Nanobody variants against a lactococcin 972 family bacteriocin

The target is a lactococcin 972 family bacteriocin from Kroppenstedtia, possibly a single domain of it: MSLALALTFASVSSANAASGSVDLTDVAPLKSDAVTPFSENVGGGTWDYGTRLVNFGTQKEVYSNYYHATKNHGSTAQIGTKSNSSCVRPKSTSYASARGGLFDSTRAFWNTSCKP

The starting nanobody, numbered sequentially along its chain, is: EVQLVESGGGLVQTGGSLRLSCTASGSISSFNGMGWYRQVPGTQYELVAGIFKSGSIIYEDSVKGRFTISRDNAKNTLYLQMNSLKPEDTGMYYCAGYSGALQKQSWGQGTQVTVSS

This is the structural model for those sequences.
């Protein structure tokens, strides 16, 4: 008589998001071209983003740089009414940046859904 | 339009202290943030200190640890406490408030700070 053990596993495969963003409006920007303050692995790629002071602190620059080895991908930098985006093929970094007022609403985005 | 008026500037010796005030003619609760800027005439404006709506604060490196920015929204007033003043802190100090929704920055007329040796 064989006793069969049924193993129950409750693994839930997380679906990779096709895009994401972060609100940087209230994040204190760096004074200079310092090392990127935020770097995350998202969507199967590497996302570097942040803000920095420019023009003696009278302006703020937001940047969003996203690398993906296997998918078309892109990034967007938004500040105030400005929005700049880039979309590139695999194995290149998408670079996006924009400048506006120090206190403007500010957001960085990444995606793997754009078409170059 | 909200008007901003600075006060509290003056002549002080090296090592002294001053407290600047910036009073708004109306509510500052609509601003995304406020800050203090300074200029020696004929030169570039520079940020001294900024305070975001959330309360996050930034300082220019040369004033960090000596200056403290604060805001009282109920009194519609922004402050800059300046301690351990140095001659290089001399300049015209301006209060500014920014509405991101309106893409509009309001500036005061300025208050002179002079630090003697």
């Amino acid at each position: 008589m064989s006793l069969a053990l049924a193993l129950t596993f409750a693994s839930v495969s997380s679906a990779n998001a096709a895009s994401g963003s972060v609100d940087l409006t209230d994040v204190a920007p760096l004074k200079s071209d310092a090392v990127t303050p935020f770097s995350e692995n998202v969507g199967g790629g590497t996302w570097d983003y942040g803000t920095r002071l420019v023009n003696f602190g009278t302006q703020k620059e937001v940047y969003s740089n996203y690398y993906h080895a296997t998918k078309n991908h892109g990034s967007t930098a938004q500040i105030g009414t400005k929005s700049n985006s880039s979309c590139v093929r695999p194995k290149s970094t998408s670079y996006a940046s924009a400048r506006g007022g120090l206190f403007d609403s500010t957001r960085a985005f990444w995606n793997t859904s754009c078409k170059p | 339009e909200v008007q901003l008026v600075e006060s509290g500037g003056g002549l002080v010796q090296t090592g002294g202290s001053l407290r600047l005030s910036c009073t708004a003619s109306g509510s500052i609760s609509s601003f995304n943030g406020m800050g203090w800027y300074r200029q020696v005439p004929g030169t570039q404006y520079e940020l001294v200190a900024g305070i975001f709506k959330s309360g996050s604060i930034i300082y220019e490196d040369s004033v960090k640890g000596r200056f403290t920015i604060s805001r009282d929204n109920a009194k519609n007033t922004l402050y800059l406490q300046m301690n351990s003043l140095k001659p290089e802190d001399t300049g015209m100090y301006y209060c500014a408030g920014y509405s991101g929704a309106l893409q509009k920055q309001s500036w005061g007329q300025g208050t002179q700070v002079t630090v003697s040796s």

All structures and effects on binding described here are computed, and none has been checked by experiment.

1. N32S and F52W alter the nanobody's CDR1 and CDR2. Asn32 lies against target Phe103 and hydrogen-bonds to its backbone, while Phe52 covers target Asp26, Ala28, Pro29, Leu102 and Phe103. The variant ranks worse than the starting design, which remains the baseline. Ser32 keeps the hydrogen bond but gives up the packing. Trp52 adds a bond to the backbone of target Thr25, while the binder's Ile58 loses target Leu102. The lost nonpolar contact may outweigh the polar gain.

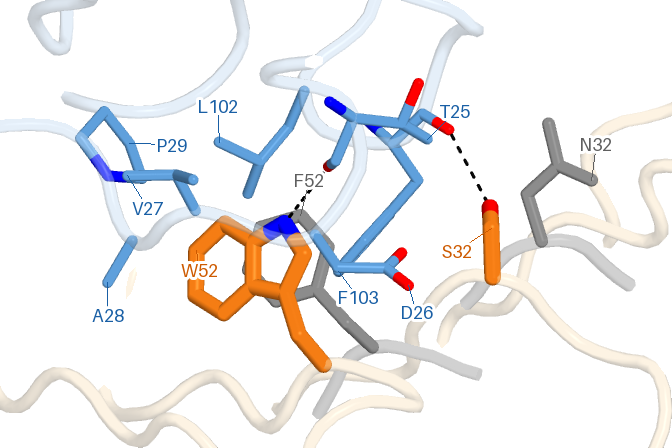
F52W and N32S beside target Thr25 to Pro29, Leu102 and Phe103, with old side chains in gray, new ones in orange and target residues in blue. In every panel, a dashed line is a polar contact in that particular model; the description keeps to bonds found in a majority of the models.

2. F52I and S54H both fall in CDR2, replacing the broadly engaged Phe52 and a serine that touches target Asp26. The predicted loss is large, and no reliable binding mode emerges. Isoleucine may be a poor substitute for a flat ring, or histidine may crowd Asp26.

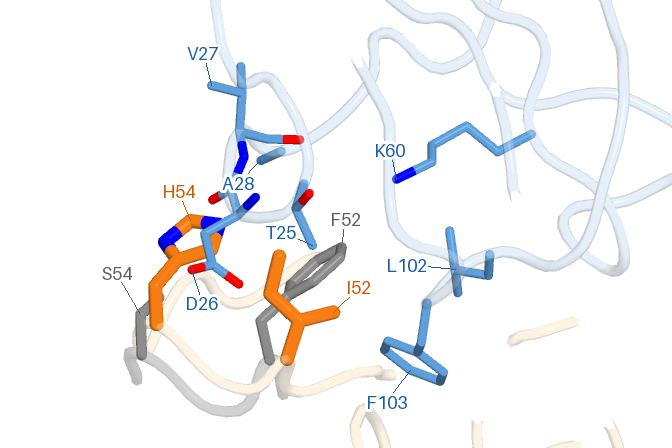
F52I and S54H overlaid on the earlier pose, near target Thr25 to Ala28, Lys60, Leu102 and Phe103.

3. S54Q lengthens the same serine, and Y98F removes the hydroxyl from a CDR3 tyrosine that contacts target Phe103 and Asp104 and hydrogen-bonds to the latter. The pair is predicted to be severely damaging, leaving the nanobody's placement uncertain. Phenylalanine cannot make that bond, but a larger residue at 54 is also a suspect, as in variant 2.

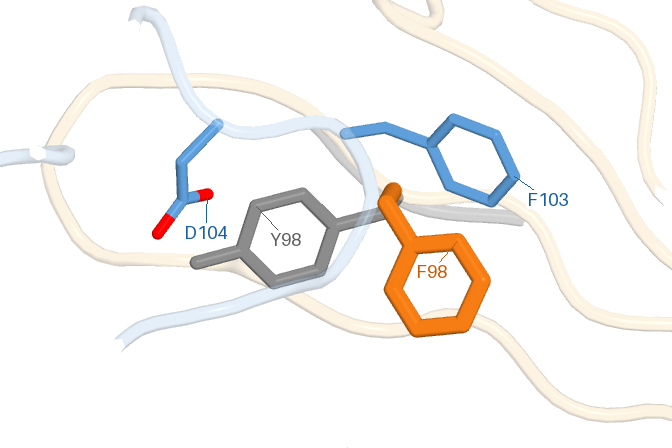
Y98F next to target Phe103 and Asp104.

4. F31L changes a CDR1 residue with no persistent target contact, while Y98E swaps the tyrosine facing target Phe103 and Asp104 for an acid. This variant ranks better and becomes the baseline. Leu31 stays out of contact, but Glu98 lies along target Gly101 to Phe103 and hydrogen-bonds to the backbone of Leu102 and Phe103. A carboxylate suits exposed backbone amides, which may offset the nearby negative charge of target Asp104. The pose also shifts: binder Ser56 engages target Asp26 and Trp107 reaches Thr58, while binder Leu47 loses its backbone bond to target Phe56. Neither edit can be credited alone.

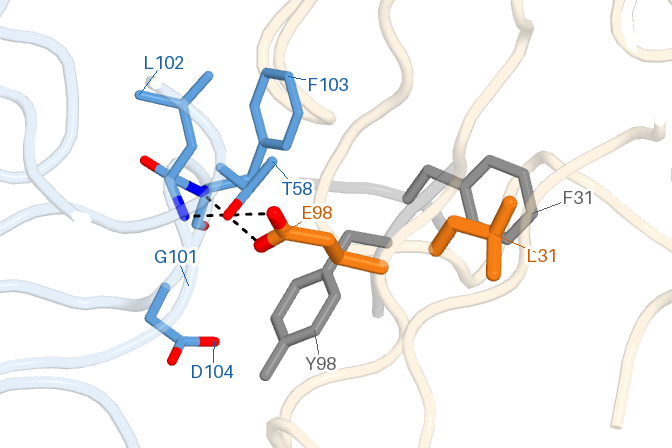
Y98E and F31L, shown with target Thr58 and Gly101 to Asp104.

5. I57T replaces a CDR2 residue that makes no steady contact, and Q105L replaces a CDR3 glutamine that only grazes target Thr58. The result is a predicted gain, and both edits are carried forward. Leu105 now rests against Thr58, plausibly because the threonine's methyl group suits a nonpolar neighbor, while Thr57 remains unengaged. The binder's Tyr37 also reaches target Gly57, and Glu98 adds a bond to the backbone of target Asp104.

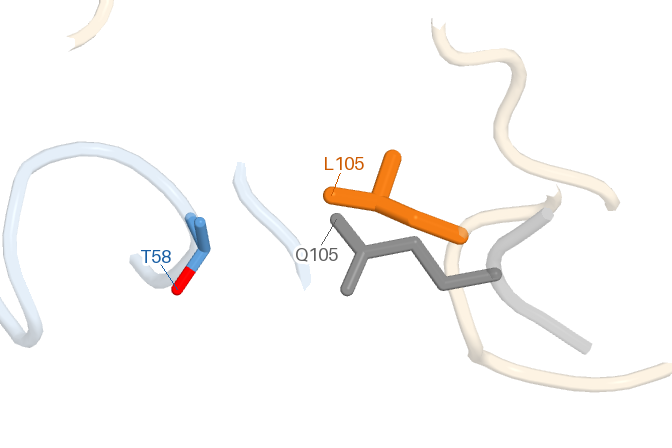
Q105L beside target Thr58.

6. E98A and Q103R are both in CDR3. Glu98 bonds to the target backbone from Leu102 to Asp104, and the binder's Gln103 hydrogen-bonds to target Thr81 and Asp104. The variant ranks far worse. In a shifted pose, Ala98 retains only a contact with target Phe103, and Arg103 finds no lasting partner despite the acid that its predecessor reached. Losing the polar contacts at both positions is a likely cause.

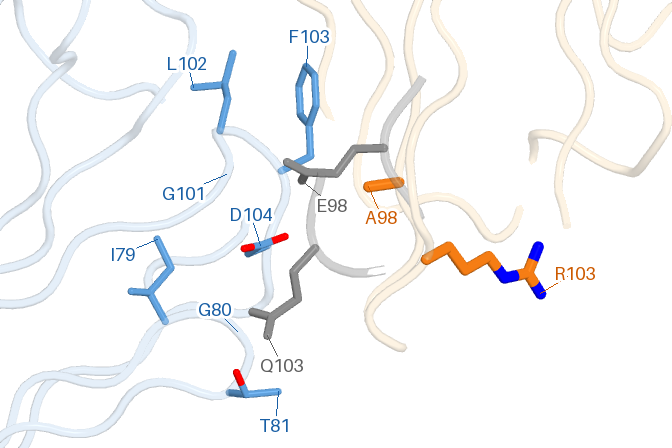
E98A and Q103R, with target Ile79 to Thr81 and Gly101 to Asp104.

7. Q103G, on its own, removes the binder side chain that bonds to target Thr81 and Asp104. It is predicted to be advantageous and joins the baseline. Gly103 merely brushes the target, but the binder's Ala101 now forms a backbone-to-backbone hydrogen bond with Thr81. Glycine probably gives CDR3 the room or flexibility to make that pairing.

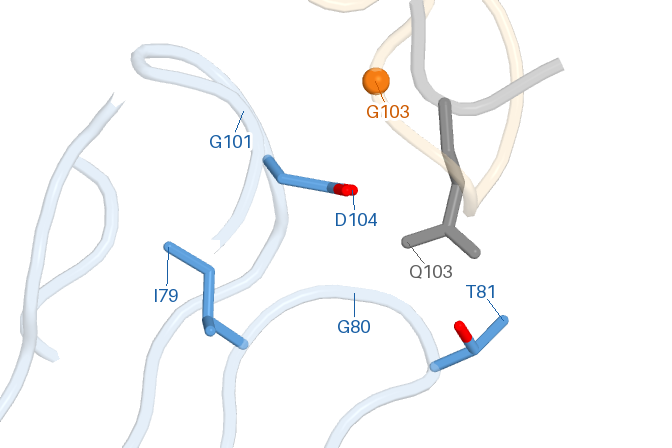
Q103G near target Ile79 to Thr81, Gly101 and Asp104.

8. G33V adds a branched side chain in CDR1, where glycine skims target Phe103. I58N puts a polar group in CDR2, where isoleucine contacts target Ala28, Pro29 and Leu102. The predicted loss is large, with no dependable pose. Asparagine is a poor chemical match for that nonpolar patch, and valine may leave too little space for Phe103.

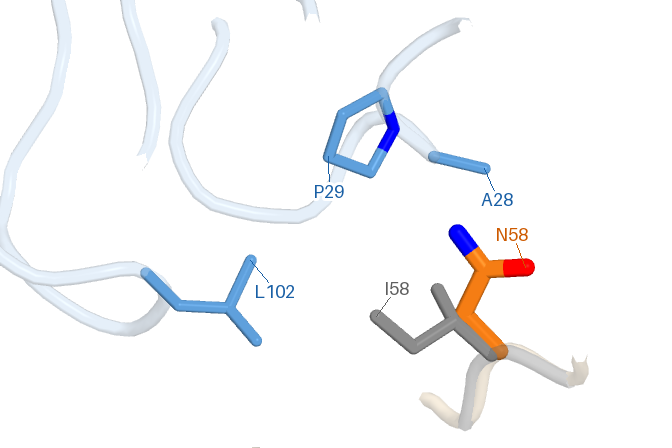
I58N overlaid on the earlier pose, against target Ala28, Pro29 and Leu102.

9. G103Q restores glutamine at the lightly engaged CDR3 glycine, and L105Y enlarges the leucine resting on target Thr58. This variant ranks far below the baseline. Neither new residue holds a contact, and the bonds from binder Ala101 to target Thr81 and from Glu98 to the Asp104 backbone disappear. Reversing the glycine edit probably explains part of this, and tyrosine may fit poorly where leucine sat.

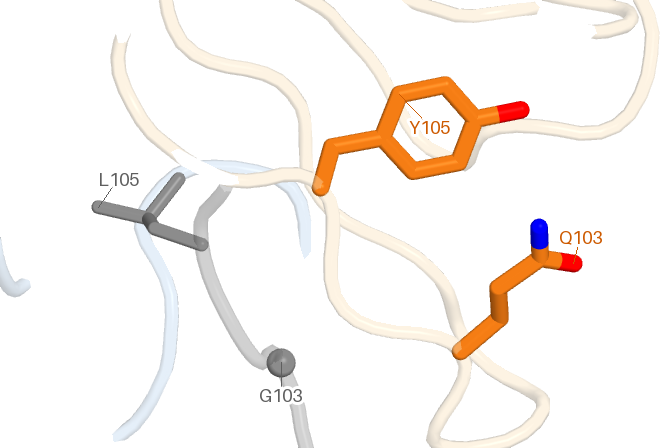
G103Q and L105Y with the old binder overlaid on the new pose, and no target residue near enough to draw.

10. N32G strips a CDR1 side chain that lies against target Phe103, and M34W enlarges a nearby methionine that hardly reaches it. Together they are predicted to be highly damaging, and the complex cannot be placed with confidence. Position 34 usually points into a nanobody's core, so tryptophan could distort the loop just as glycine removes its contact.

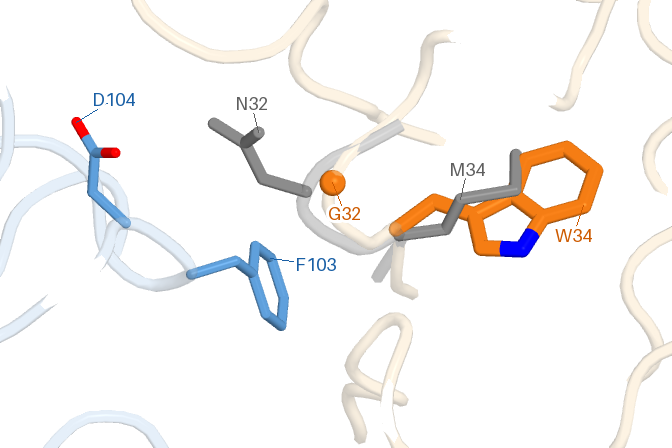
N32G and M34W overlaid on the earlier pose, near target Phe103 and Asp104.

11. F52K puts a charge in place of the CDR2 ring, which now contacts target Thr25, Asp26 and Phe103. G100N adds a side chain to a CDR3 glycine at the edge of target Asp104. The variant ranks much worse and yields no convincing pose. Although an acid lies near each position, lysine probably cannot replace the ring's packing, and asparagine may restrict CDR3.

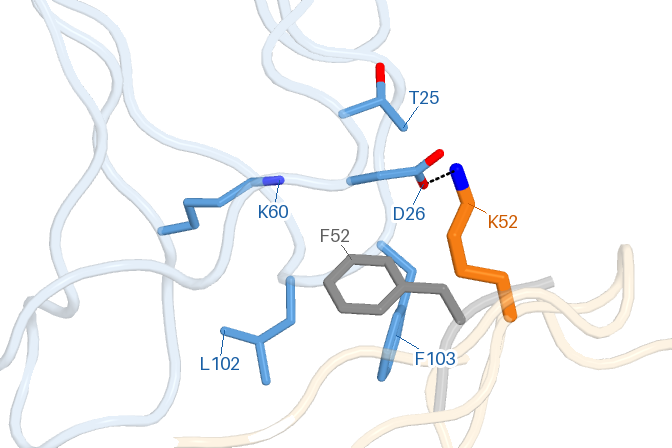
F52K among target Thr25, Asp26, Lys60, Leu102 and Phe103.

12. E98Y and G103Q return two CDR3 positions to their starting residues, replacing the glutamate that bonds to the target backbone and the glycine that skims target Gly101 and Asp104. The pair is predicted to be tolerated, ranking about level, and the baseline stays. Tyr98 again contacts target Phe103 and bonds to Asp104, while Gln103 bonds to target Thr81 and binder Ala101 no longer does. This looks like an alternative way to engage the same surface, so glutamate is not indispensable.

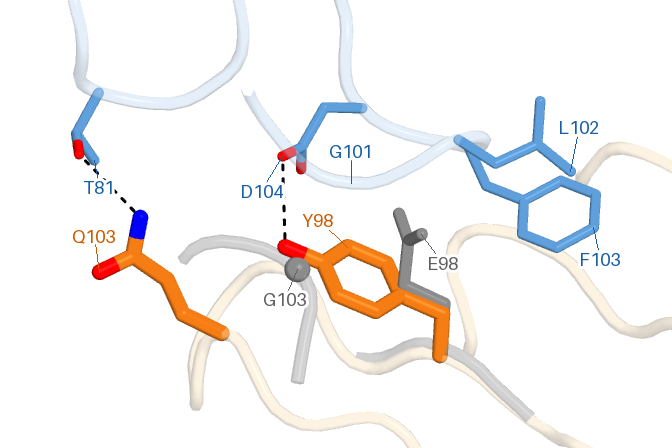
E98Y and G103Q beside target Thr81 and Gly101 to Asp104.

13. F52L trades the CDR2 ring over target Thr25, Asp26 and Phe103 for an aliphatic group, and E98Q neutralizes the CDR3 acid on the target backbone. A large predicted loss follows. Leu52 no longer reaches Asp26, and binder Ile58 loses target Ala28. Gln98 bonds to Asp104 and the Phe103 backbone but gives up the other backbone bonds, and the Ala101 pairing with target Thr81 goes too. Relieving the charge repulsion apparently does not pay for these losses.

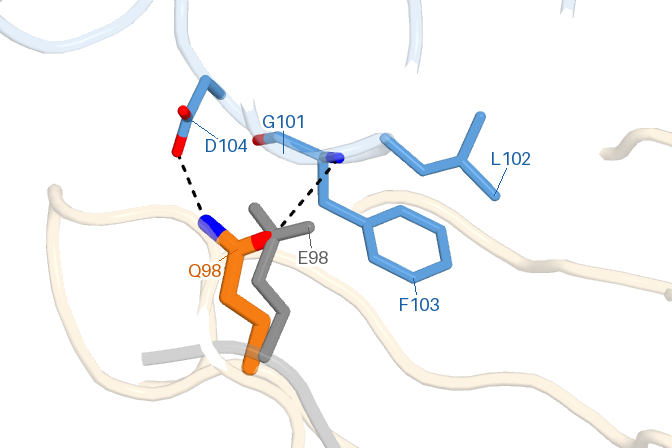
E98Q next to target Gly101 to Asp104.

14. S56T adds a methyl to the CDR2 serine that hydrogen-bonds to target Asp26, and G103F places a ring at the CDR3 glycine near target Gly101. The variant ranks worse. Thr56 still touches Asp26 but loses the bond. The binder's new Phe103 contacts target Gly100 and Gly101, yet Ala101 lets go of target Thr81. The added packing seems not to compensate for the missing hydrogen bonds.

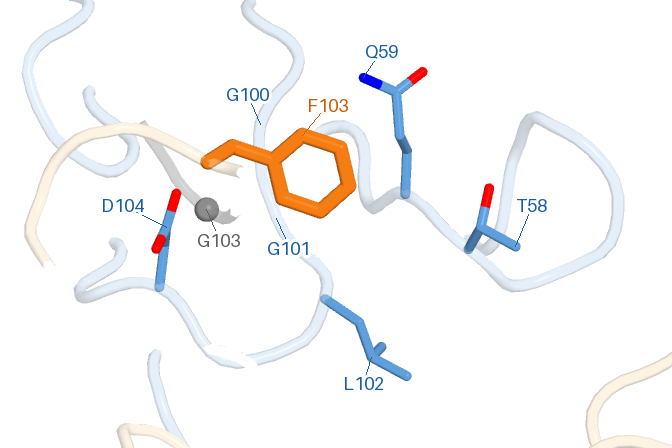
G103F near target Thr58, Gln59, Gly100 to Leu102 and Asp104.

15. N32K replaces the CDR1 asparagine against target Phe103, and L102N replaces a CDR3 leucine that only brushes target Thr81 and Asp104. The predicted effect is roughly neutral, so neither edit is kept. Lys32 preserves the Phe103 contact and forms a salt bridge with Asp104, while Asn102 makes no steady contact. The bridge may be offset by the loss of Glu98's bonds to the target's Leu102 and Asp104 backbone, and of the Ala101 bond to Thr81.

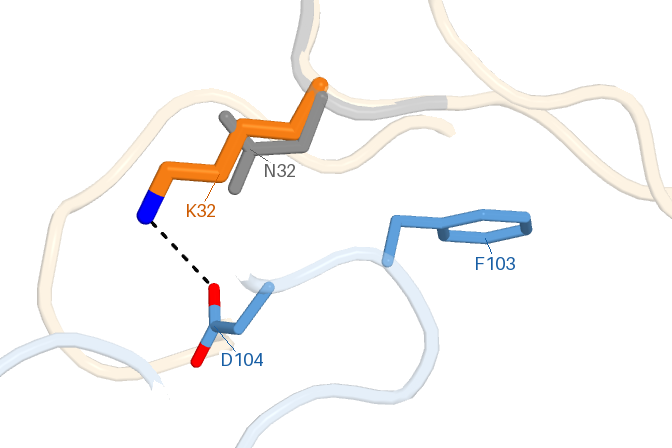
N32K beside target Phe103 and Asp104.

16. G33A adds a methyl to the CDR1 glycine near target Phe103, and E98Y replaces the backbone-binding CDR3 glutamate, this time with Gly103 retained. The combination is predicted to be severely damaging, with no trustworthy pose. Tyr98 was tolerated in variant 12, so suspicion falls on Ala33, though tyrosine may also depend on having Gln103 as a partner.

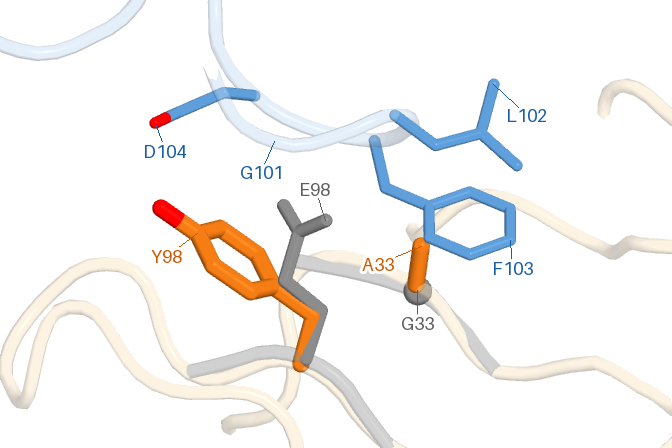
E98Y and G33A overlaid on the earlier pose, with target Gly101 to Asp104.

17. G35D introduces an acid at a CDR1 glycine that makes only glancing contact with target Phe103. It ranks far worse, and no reliable complex is predicted. Here the single edit is responsible. The likely reason is that aspartate forces bulk and charge into a confined spot beside the target's nonpolar Leu102 and Phe103.

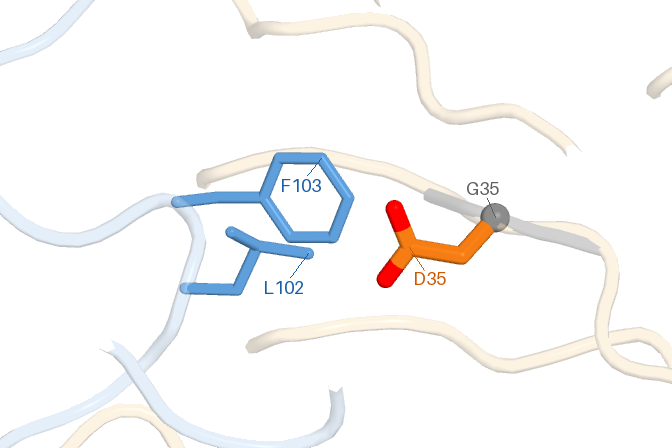
G35D overlaid on the earlier pose, near target Leu102 and Phe103.

The best design overall is variant 7, which carries F31L, I57T, Y98E, Q103G and Q105L. It ranks far better than the start and has a confidently predicted interface: EVQLVESGGGLVQTGGSLRLSCTASGSISSLNGMGWYRQVPGTQYELVAGIFKSGSTIYEDSVKGRFTISRDNAKNTLYLQMNSLKPEDTGMYYCAGESGALGKLSWGQGTQVTVSS

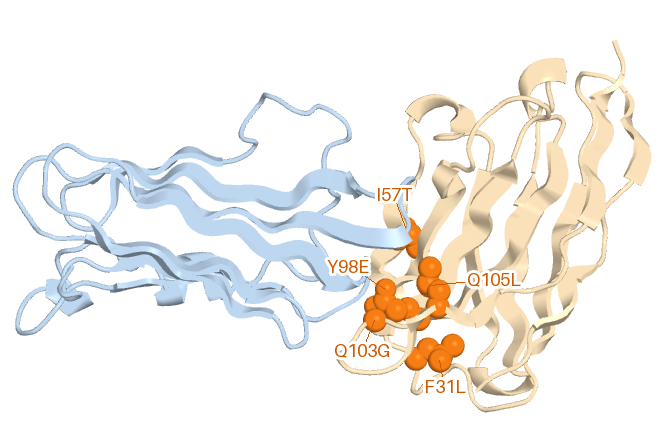
The whole final complex, with the target in pale blue, the binder in pale orange and side chains that differ from the start as orange spheres.

The predictions favor a binder that surrounds the target's Leu102 and Phe103 with nonpolar groups while leaving them room. That means phenylalanine at binder position 52, Ile58 and framework Leu47 against Leu102, a side chain at 32 that reaches Phe103, and glycines at 33 and 35. Around this center, they favor small hydroxyl groups at 54 and 56 for target Asp26, and Leu105 alongside framework Tyr37 and Trp107 at target Thr58. Binder Glu60 adds a modeled salt bridge to target Lys31, though it was never varied.

In CDR3, the predictions favor a hydrogen-bonding side chain at 98, matched to its neighbors. Glutamate binds the target backbone while Gly103 appears to let Ala101 pair with target Thr81, and tyrosine with Gln103 ranks about as well.

They argue most directly against aspartate at 35. More tentatively, since these edits came in pairs, avoid any side chain at 33, bulk at 34, 54 or 105, a nonaromatic residue at 52, a polar one at 58, and alanine, phenylalanine or glutamine at 98.